# Antibody design review: a bacterial phosphatase domain target

The target was a bacterial phosphotyrosine protein phosphatase I domain-containing protein.

Target sequence: MSKLLFICSRNKWRSLTAETVLNGVDGHEVRSAGTEPQARVRVTEGHIGWADVIFVMEKKHLRRMQEKFPHALSEKRVICLYIPDEYEYMNADLIQLLQAAVIEYMR

Starting antibody Fv, numbered sequentially along its heavy (H:) and light (L:) chains: VH: QVQLVQSGAEVKKPGASVKVSCKAFGYTGTYDPIHWVRQAPGQGLEWVGWIFPIIGKTNYAQKFQGRVTMTRDTSISTAYMELSRLRSDDTAVYYCARERIVYNVIGIWGQGTMVTVSS VL: DIQMTQSPSSVSASVGDRVTIACRASESIYNNLNWYQQRPGKAPQLLIYAASRLQSGVPSRFSGSGSGTDFTLTINSLQPEDFATYYCQQNYENPSTFGGGTKLEIK

Here is the predicted structure of the unmutated complex.
Amino acid sequence: MSKLLFICSRNKWRSLTAETVLNGVDGHEVRSAGTEPQARVRVTEGHIGWADVIFVMEKKHLRRMQEKFPHALSEKRVICLYIPDEYEYMNADLIQLLQAAVIEYMR
Amino acid sequence: QVQLVQSGAEVKKPGASVKVSCKAFGYTGTYDPIHWVRQAPGQGLEWVGWIFPIIGKTNYAQKFQGRVTMTRDTSISTAYMELSRLRSDDTAVYYCARERIVYNVIGIWGQGTMVTVSS
Amino acid sequence: DIQMTQSPSSVSASVGDRVTIACRASESIYNNLNWYQQRPGKAPQLLIYAASRLQSGVPSRFSGSGSGTDFTLTINSLQPEDFATYYCQQNYENPSTFGGGTKLEIK
Repeated sequence: MSKLLFICSRNKWRSLTAETVLNGVDGHEVRSAGTEPQARVRVTEGHIGWADVIFVMEKKHLRRMQEKFPHALSEKRVICLYIPDEYEYMNADLIQLLQAAVIEYMR
Repeated sequence: QVQLVQSGAEVKKPGASVKVSCKAFGYTGTYDPIHWVRQAPGQGLEWVGWIFPIIGKTNYAQKFQGRVTMTRDTSISTAYMELSRLRSDDTAVYYCARERIVYNVIGIWGQGTMVTVSS
Repeated sequence: DIQMTQSPSSVSASVGDRVTIACRASESIYNNLNWYQQRPGKAPQLLIYAASRLQSGVPSRFSGSGSGTDFTLTINSLQPEDFATYYCQQNYENPSTFGGGTKLEIK
């Protein structure tokens, strides 16, 4: 059972899909946020402190997170999923990618 | 356990192309990135590029843009690197290497493929 | 591109010695720094990831430290099997780049 935080740029599609599909599955708590000012929910230090593991969609999200929160992230595990900005909310292929990624993490 | 097995050594003339294969054993998924790294004789390691097999996305070092193509055939768990317009300074051992997505670090390397470019 | 500078390029040492190898990035890469060992005629093998985390199966005499631009690999109590070439690598952005290597030779 883990607290999982999923991050993309705007928290409208990729990371929000992760929250919707994965929250409560296998006892995991899942939240999502975005790195950009216009995000639906902007990432905060509170999100980072809450998370056991942070997943970002692309390396640019990791870079942005490290720029904004260098101290909060120094002891936190952050995993890049390499899921490009080519999917809308709840896209079936996106769901499969997210599920496959979490299964690999849990192995 | 995961093992990467590469195709055999190649000898090529300048101007030709080479295609190196990298077959994964003990790994049936398609979501771990495969990196290609080369090492010229007596030299250090040089990153060529990578492919994310599950969606076919690639990224190449600028030095190789326009000359390298990385592909995959997920049905046989095999990645490929093709380098065209070969020059003598492309002579190197070419490694494929697997990045576990959940660690984002290269942990498993193939045995290397020697590519020799000579007249 | 991020340039990685290793020093020294070679070092002679005896079994039992403590050896340090330095790696400098041309810009901050935070903790996105890996160390590899390469024995003659073999493929590289991962030693350290995220600047300081030991890969599974790596002896505790190896350690990594640093963040930002300056990183160190330390080998305490050198063993015969440790005579090899060591490379640092940044995985903060593509193209991923390696240091020039440090050849560790028996004295």

All structures and binding effects described here were predicted by computation, and none was measured in a laboratory.

## 1. Phenylalanine at L:92

Phenylalanine in place of L:Tyr92, in CDR-L3, gave much lower predicted affinity than the starting design. The tyrosine had rested against target Arg63 (target residues carry no prefix) and hydrogen-bonded to it through its backbone. The variant could not be placed reliably, and those contacts did not explain why losing a hydroxyl cost so much.

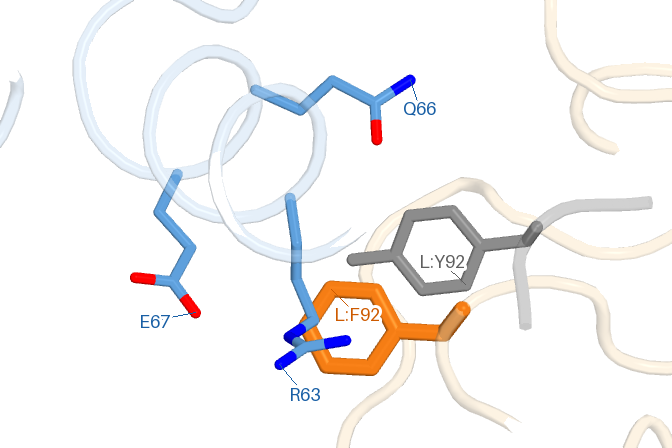
Phenylalanine (orange) in place of L:Tyr92 (gray), with target Arg63, Gln66 and Glu67 in blue. Here and below, any dashes link polar atoms that lie close in one sampled model; the text goes by what most predictions agree on, which may be fewer bonds.

## 2. Leucine at H:52

Leucine in place of H:Phe52, in CDR-H2, raised predicted affinity, and this became the working design. Both side chains lay against Tyr82. The smaller leucine may have fitted that ring more comfortably while keeping the contact hydrophobic.

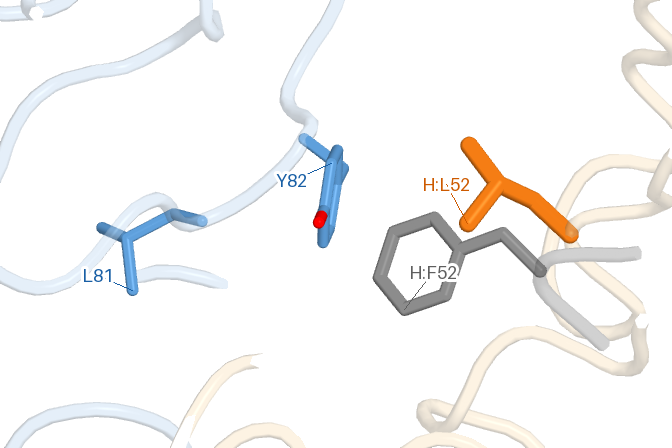
Leucine in place of H:Phe52, with target Leu81 and Tyr82.

## 3. Glutamine at L:30

With glutamine in place of L:Tyr30, in CDR-L1, predicted affinity was much lower. The tyrosine had leaned on Gln66, and no dependable binding arrangement emerged without it. A flexible amide probably could not replace the ring's flat surface.

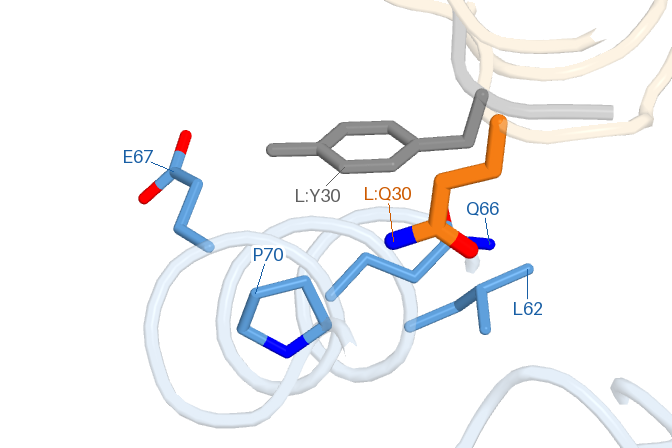
Glutamine in place of L:Tyr30, overlaid on the earlier pose, with target Leu62, Gln66, Glu67 and Pro70.

## 4. Tryptophan at H:31 and H:104

Tryptophans in place of H:Tyr31 (CDR-H1) and H:Asn104 (CDR-H3) lowered predicted affinity sharply. H:Tyr31 had touched Leu97 and Ala101 and hydrogen-bonded to the Leu81 backbone, while H:Asn104 had bonded to the Cys80 backbone. The variant's position was uncertain. Added bulk may have disrupted these bonds, but neither substitution could be blamed alone.

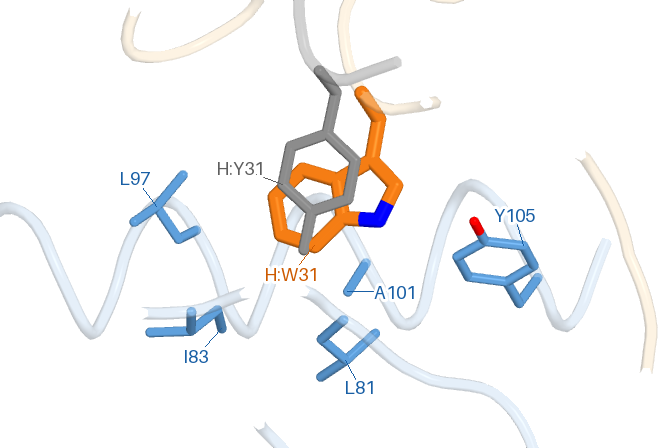
Tryptophan in place of H:Tyr31, with target Leu81, Leu97 and Ala101.

## 5. Arginine at L:93

Arginine in place of L:Glu93, in CDR-L3, left predicted affinity about the same and was not kept. Both residues contacted Arg63. The substitution brought like charges together, but L:Tyr92 gained a backbone hydrogen bond to Arg63, which may have offset the repulsion.

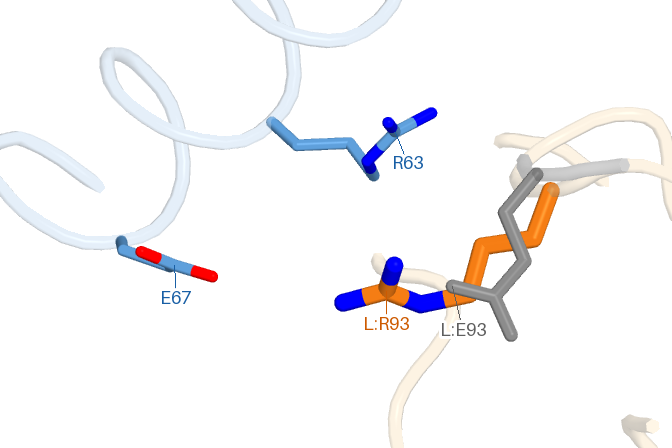
Arginine in place of L:Glu93, with target Arg63 and Glu67.

## 6. Alanine at L:92

Alanine in place of L:Tyr92 gave much higher predicted affinity and joined the working design. Alanine still touched Arg63, and CDR-L1 engaged further: L:Glu27 formed a salt bridge with Arg63, the L:Ser28 backbone hydrogen-bonded to it, and L:Tyr30 reached Glu67. Removing the ring plausibly let that loop settle against the target helix.

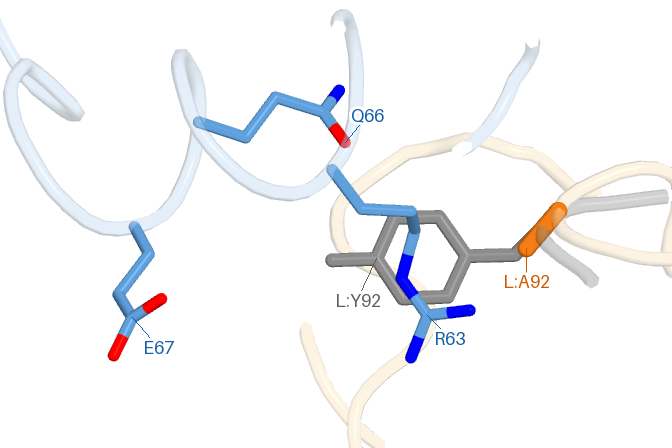
Alanine in place of L:Tyr92, with target Arg63, Gln66 and Glu67.

## 7. Leucine at L:30, glutamate at L:92

This design combined leucine in place of L:Tyr30 with glutamate in place of L:Ala92, and its predicted affinity was far lower. Both original residues had contacted Arg63, with the tyrosine also covering Gln66 and Glu67. No trustworthy complex emerged, and loss of the ring could not be separated from possible crowding by glutamate.

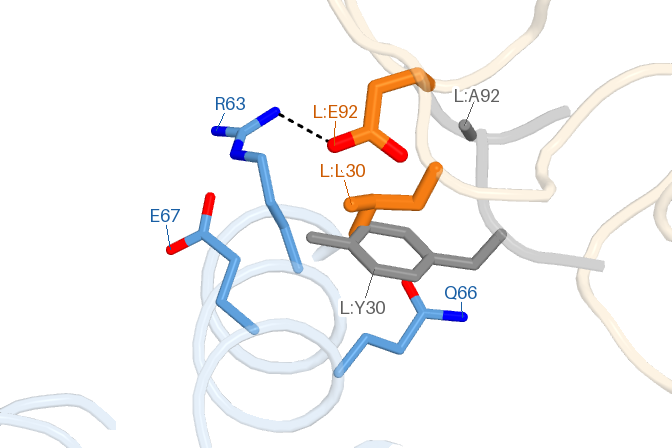
Leucine in place of L:Tyr30 and glutamate in place of L:Ala92, with target Arg63, Gln66 and Glu67.

## 8. Tryptophan at L:92

Tryptophan in place of L:Ala92 made predicted affinity much lower. The indole reached Gln66 as well as Arg63, and H:Lys57 met Pro84. However, the hydrogen bonds from L:Ser28 to Arg63 and from L:Asn94 to Lys59 disappeared, suggesting that bulk here displaced neighbouring polar contacts.

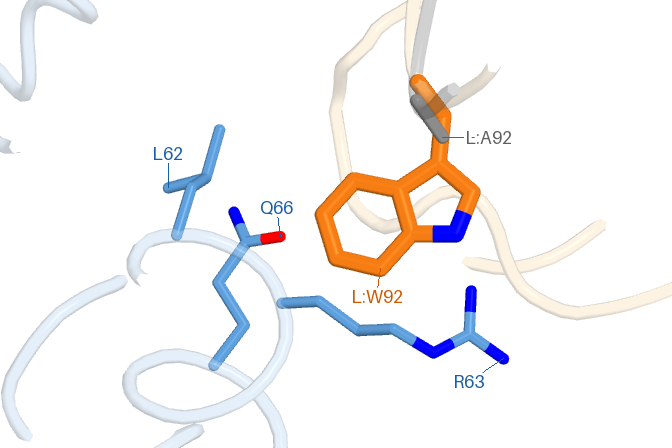
Tryptophan in place of L:Ala92, with target Leu62, Arg63 and Gln66.

## 9. Isoleucine at H:50

With isoleucine in place of H:Trp50, in CDR-H2, predicted affinity fell steeply. Tryptophan had lain against Tyr82, whereas isoleucine, probably too short, made no consistent target contact. H:Ile101 traded Leu81 for Ile79, Cys80 and Tyr105, and H:Tyr31 lost both its Leu81 backbone bond and its Ala101 contact.

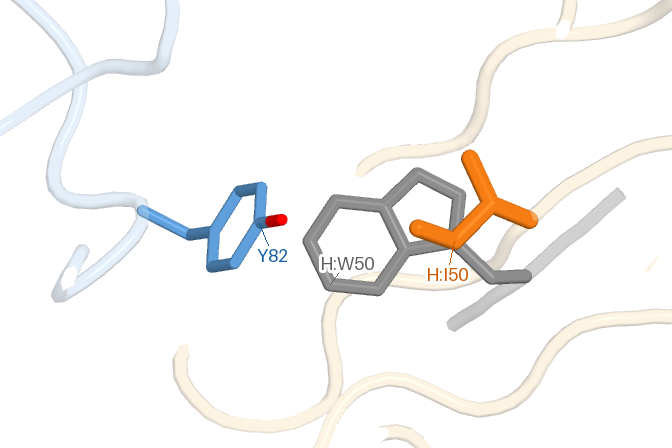
Isoleucine in place of H:Trp50, with target Tyr82.

## 10. Methionine at H:52, tyrosine at H:102

Methionine in place of H:Leu52, together with tyrosine in place of H:Val102 in CDR-H3, left predicted affinity essentially unchanged, and neither was kept. Methionine met Tyr82 more fully. The new tyrosine retained the backbone bond to Arg77 and the Tyr105 contact, exchanged Glu104 for Ile79 and Ala101, and hydrogen-bonded to the Ala101 backbone. Losses may have cancelled these gains, as H:Ile101 left Glu104 and L:Asn94 released Lys59.

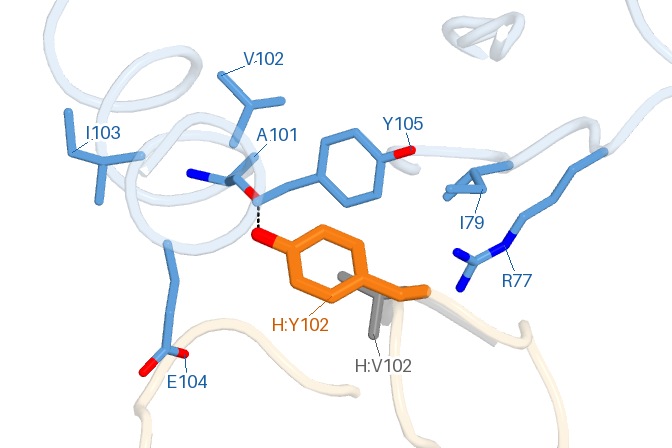
Tyrosine in place of H:Val102, with target Arg77, Ile79, Ala101, Glu104 and Tyr105.

## 11. Tryptophan at L:30

Tryptophan in place of L:Tyr30 lowered predicted affinity. It stayed on Gln66 but touched Pro70 and Ser74 instead of Arg63 and Glu67. L:Asn31 lost its hydrogen bond to Gln66, and H:Ile101 its contact with Glu104. The larger ring apparently fitted this helix less well.

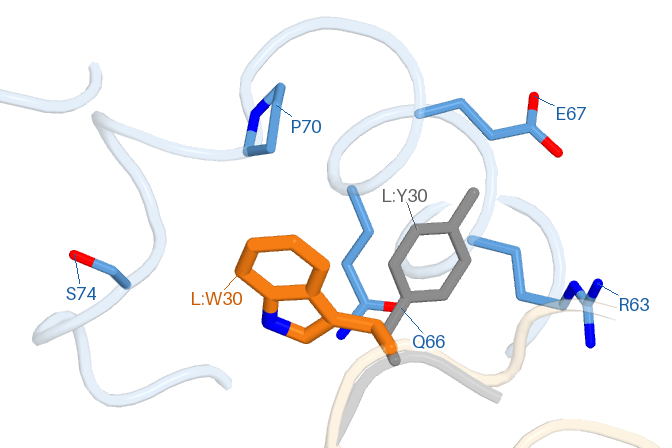
Tryptophan in place of L:Tyr30, with target Arg63, Gln66, Glu67, Pro70 and Ser74.

## 12. Leucine at H:104

Leucine in place of H:Asn104 produced much lower predicted affinity. Asparagine had contacted Ile79 and Cys80 and hydrogen-bonded to the Cys80 backbone. Leucine touched Lys59, Leu62 and Cys80, but its side chain could not make that bond, a likely cause of the drop. The bonds from H:Val102 to Arg77 and H:Tyr31 to Leu81 also went, and new ones to Leu97 and Tyr105 did not compensate.

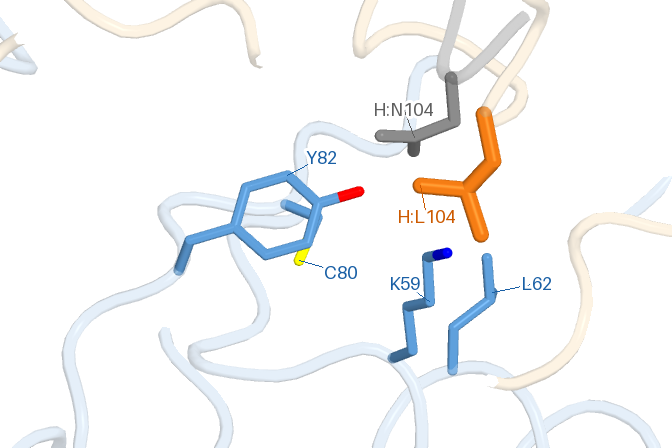
Leucine in place of H:Asn104, with the earlier binder overlaid on the new pose beside target Lys59, Leu62, Cys80 and Tyr82.

## 13. Phenylalanine at L:30

With phenylalanine in place of L:Tyr30, predicted affinity held roughly level, and the working design kept tyrosine. The ring still covered Gln66 and Glu67, though no longer Arg63. Alongside the glutamine and tryptophan results, this suggested that a ring of this size mattered more than its hydroxyl.

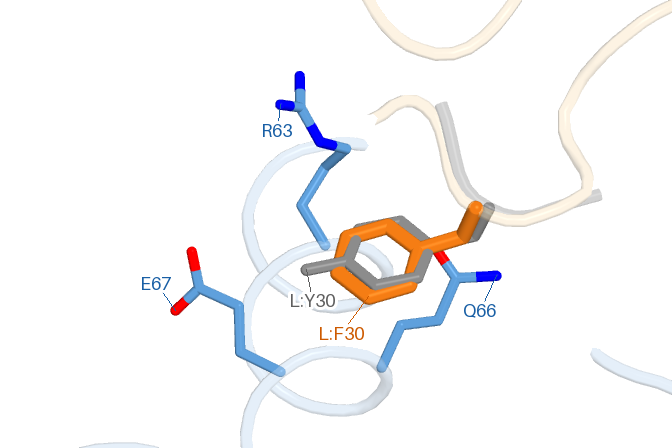
Phenylalanine in place of L:Tyr30, with target Arg63, Gln66 and Glu67.

## 14. Tyrosine at H:55 and L:28

Tyrosines in place of H:Ile55 (CDR-H2) and L:Ser28 (CDR-L1) gave lower predicted affinity. H:Tyr55 still lay on Pro84 and Leu97, and L:Tyr28 kept the backbone bond to Arg63. Elsewhere, H:Asn104 gained a hydrogen bond to Tyr82 and H:Ile101 left Glu104. These shifts neither clearly explained the decline nor singled out either substitution.

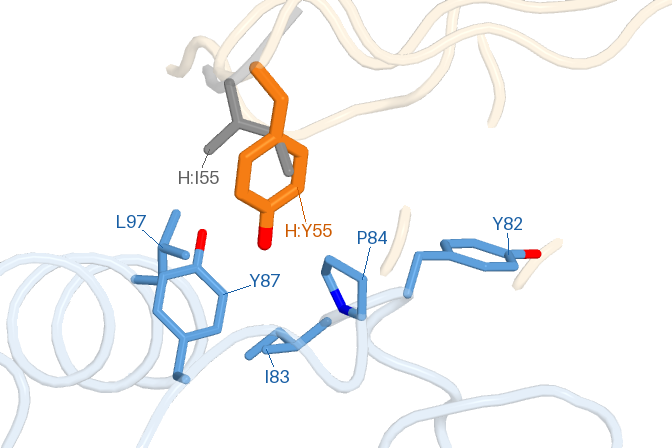
Tyrosine in place of H:Ile55, with target Pro84, Tyr87 and Leu97.

## 15. Glutamine at H:103

Glutamine in place of H:Tyr103, in CDR-H3, lowered predicted affinity. The tyrosine had only grazed Arg77, and glutamine found no lasting partner. Nearby, H:Val102 lost its backbone bond to Arg77, and H:Ile101 moved from Leu81 and Glu104 to Ile79. The ring may therefore have supported the loop's shape.

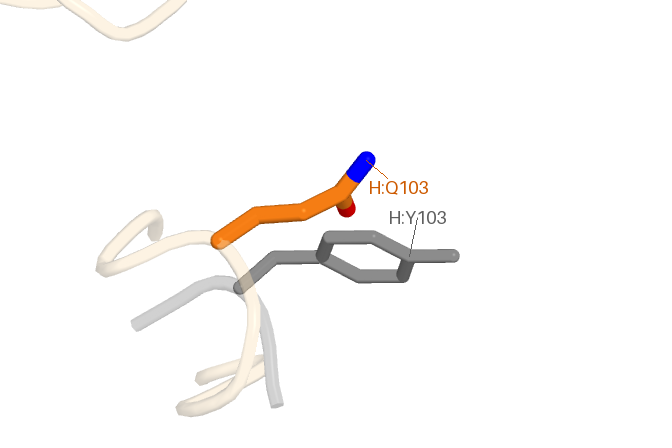
Glutamine in place of H:Tyr103, with the earlier binder overlaid on the new pose and no target residue near enough to draw.

## 16. Methionine at H:104

With methionine in place of H:Asn104, predicted affinity was far lower. Like leucine, it contacted Lys59, Leu62 and Cys80 without bonding to the Cys80 backbone, and H:Val102 again lost its bond to Arg77. The similar cost of a more flexible side chain pointed to a need for polar chemistry along this strand.

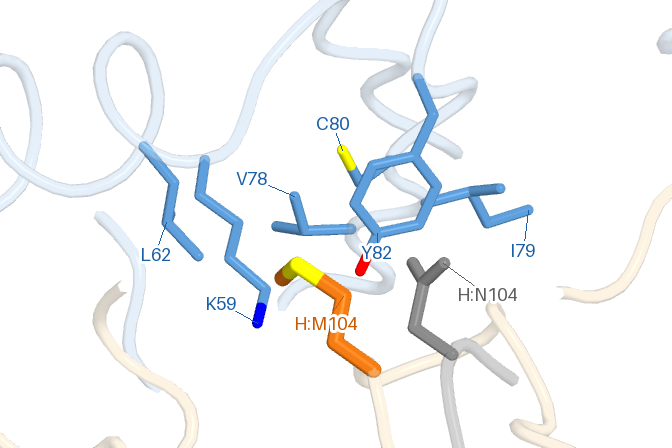
Methionine in place of H:Asn104, with target Lys59, Leu62, Ile79 and Cys80.

## 17. Leucine at H:33, aspartate at L:94

Leucine in place of H:Pro33 (CDR-H1) and aspartate in place of L:Asn94 (CDR-L3) gave higher predicted affinity, and both entered the working design. Leucine kept proline's contact with Tyr82, aspartate turned a hydrogen bond with Lys59 into a salt bridge, and H:Tyr31 gained packing against Leu81. Charge pairing, closer packing or both could have been responsible.

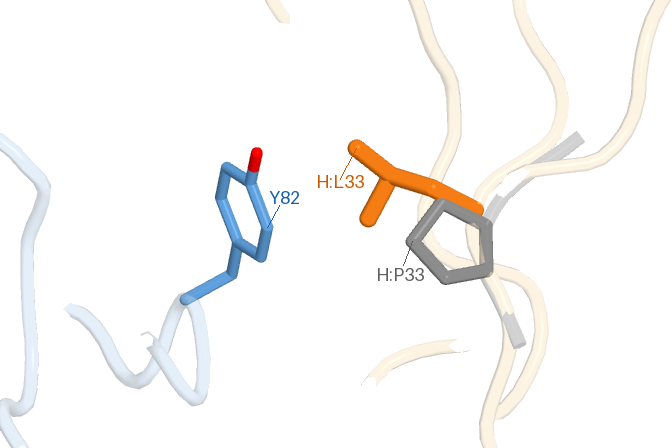
Leucine in place of H:Pro33, with target Tyr82.

## 18. Leucine at H:99

Leucine in place of H:Glu99, in CDR-H3, lowered predicted affinity greatly. Glutamate had pressed against Tyr82 and hydrogen-bonded to it, whereas leucine only brushed it. H:Asn104 also lost its hold on Cys80, and H:Tyr31 left Leu97. Despite a new hydrogen bond from H:Tyr27 to Glu104, the loop seemed to have lost a polar anchor.

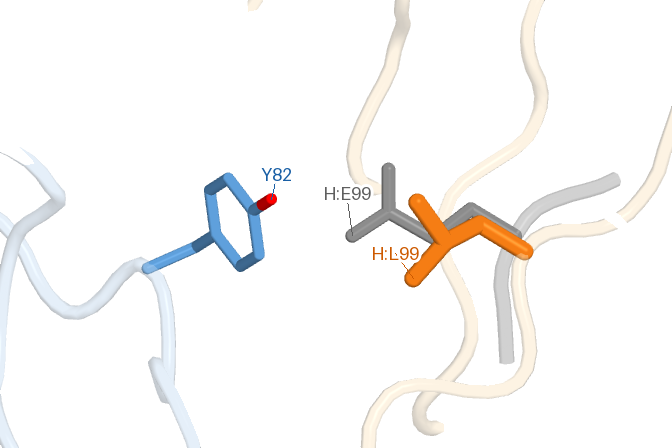
Leucine in place of H:Glu99, with target Tyr82.

## The resulting design and what the target wants

Design 17 was the best overall, with much higher predicted affinity than the start and a confidently modelled interface. It carried leucines in place of H:Pro33 and H:Phe52, alanine in place of L:Tyr92 and aspartate in place of L:Asn94.

Final sequence: VH: QVQLVQSGAEVKKPGASVKVSCKAFGYTGTYDLIHWVRQAPGQGLEWVGWILPIIGKTNYAQKFQGRVTMTRDTSISTAYMELSRLRSDDTAVYYCARERIVYNVIGIWGQGTMVTVSS VL: DIQMTQSPSSVSASVGDRVTIACRASESIYNNLNWYQQRPGKAPQLLIYAASRLQSGVPSRFSGSGSGTDFTLTINSLQPEDFATYYCQQNAEDPSTFGGGTKLEIK

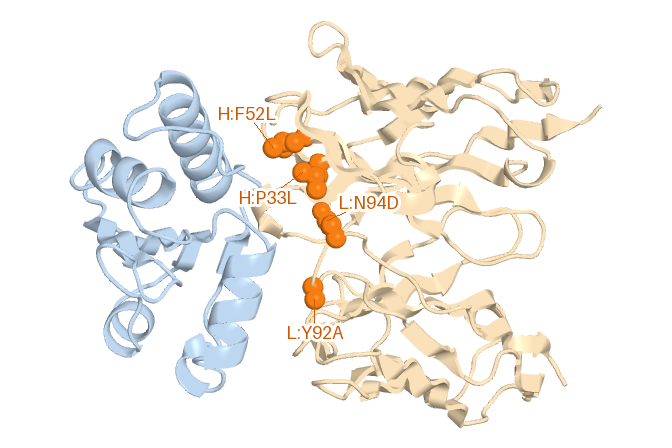
The whole final complex, with the target pale blue, the binder pale orange and side chains that differ from the start as orange spheres.

On the heavy chain, the predictions favored a hydrophobic surround for Tyr82, built from the large ring of H:Trp50 and aliphatic residues at H:33 and H:52, with H:Glu99 as its hydrogen-bond partner. They also favored hydrogen bonds from H:Asn104 and H:Tyr31 to the Cys80 and Leu81 backbones, and from the H:Val102 backbone to Arg77. Isoleucines at H:54, H:55 and H:101 supplied further nonpolar packing.

On the light chain, they favored tyrosine or phenylalanine at L:30, against Gln66 and Glu67, and a small residue at L:92. In the best model, acidic residues met the helix's positive charges, L:Asp94 at Lys59 and L:Glu27 and L:Glu93 at Arg63, although L:93 had earlier tolerated arginine.

The predictions argued against hydrophobic replacements at H:99 or H:104, bulk at L:92, and removing the rings at H:50, H:103 or L:30. Added contact area generally did not raise predicted affinity when existing hydrogen bonds were lost to gain it.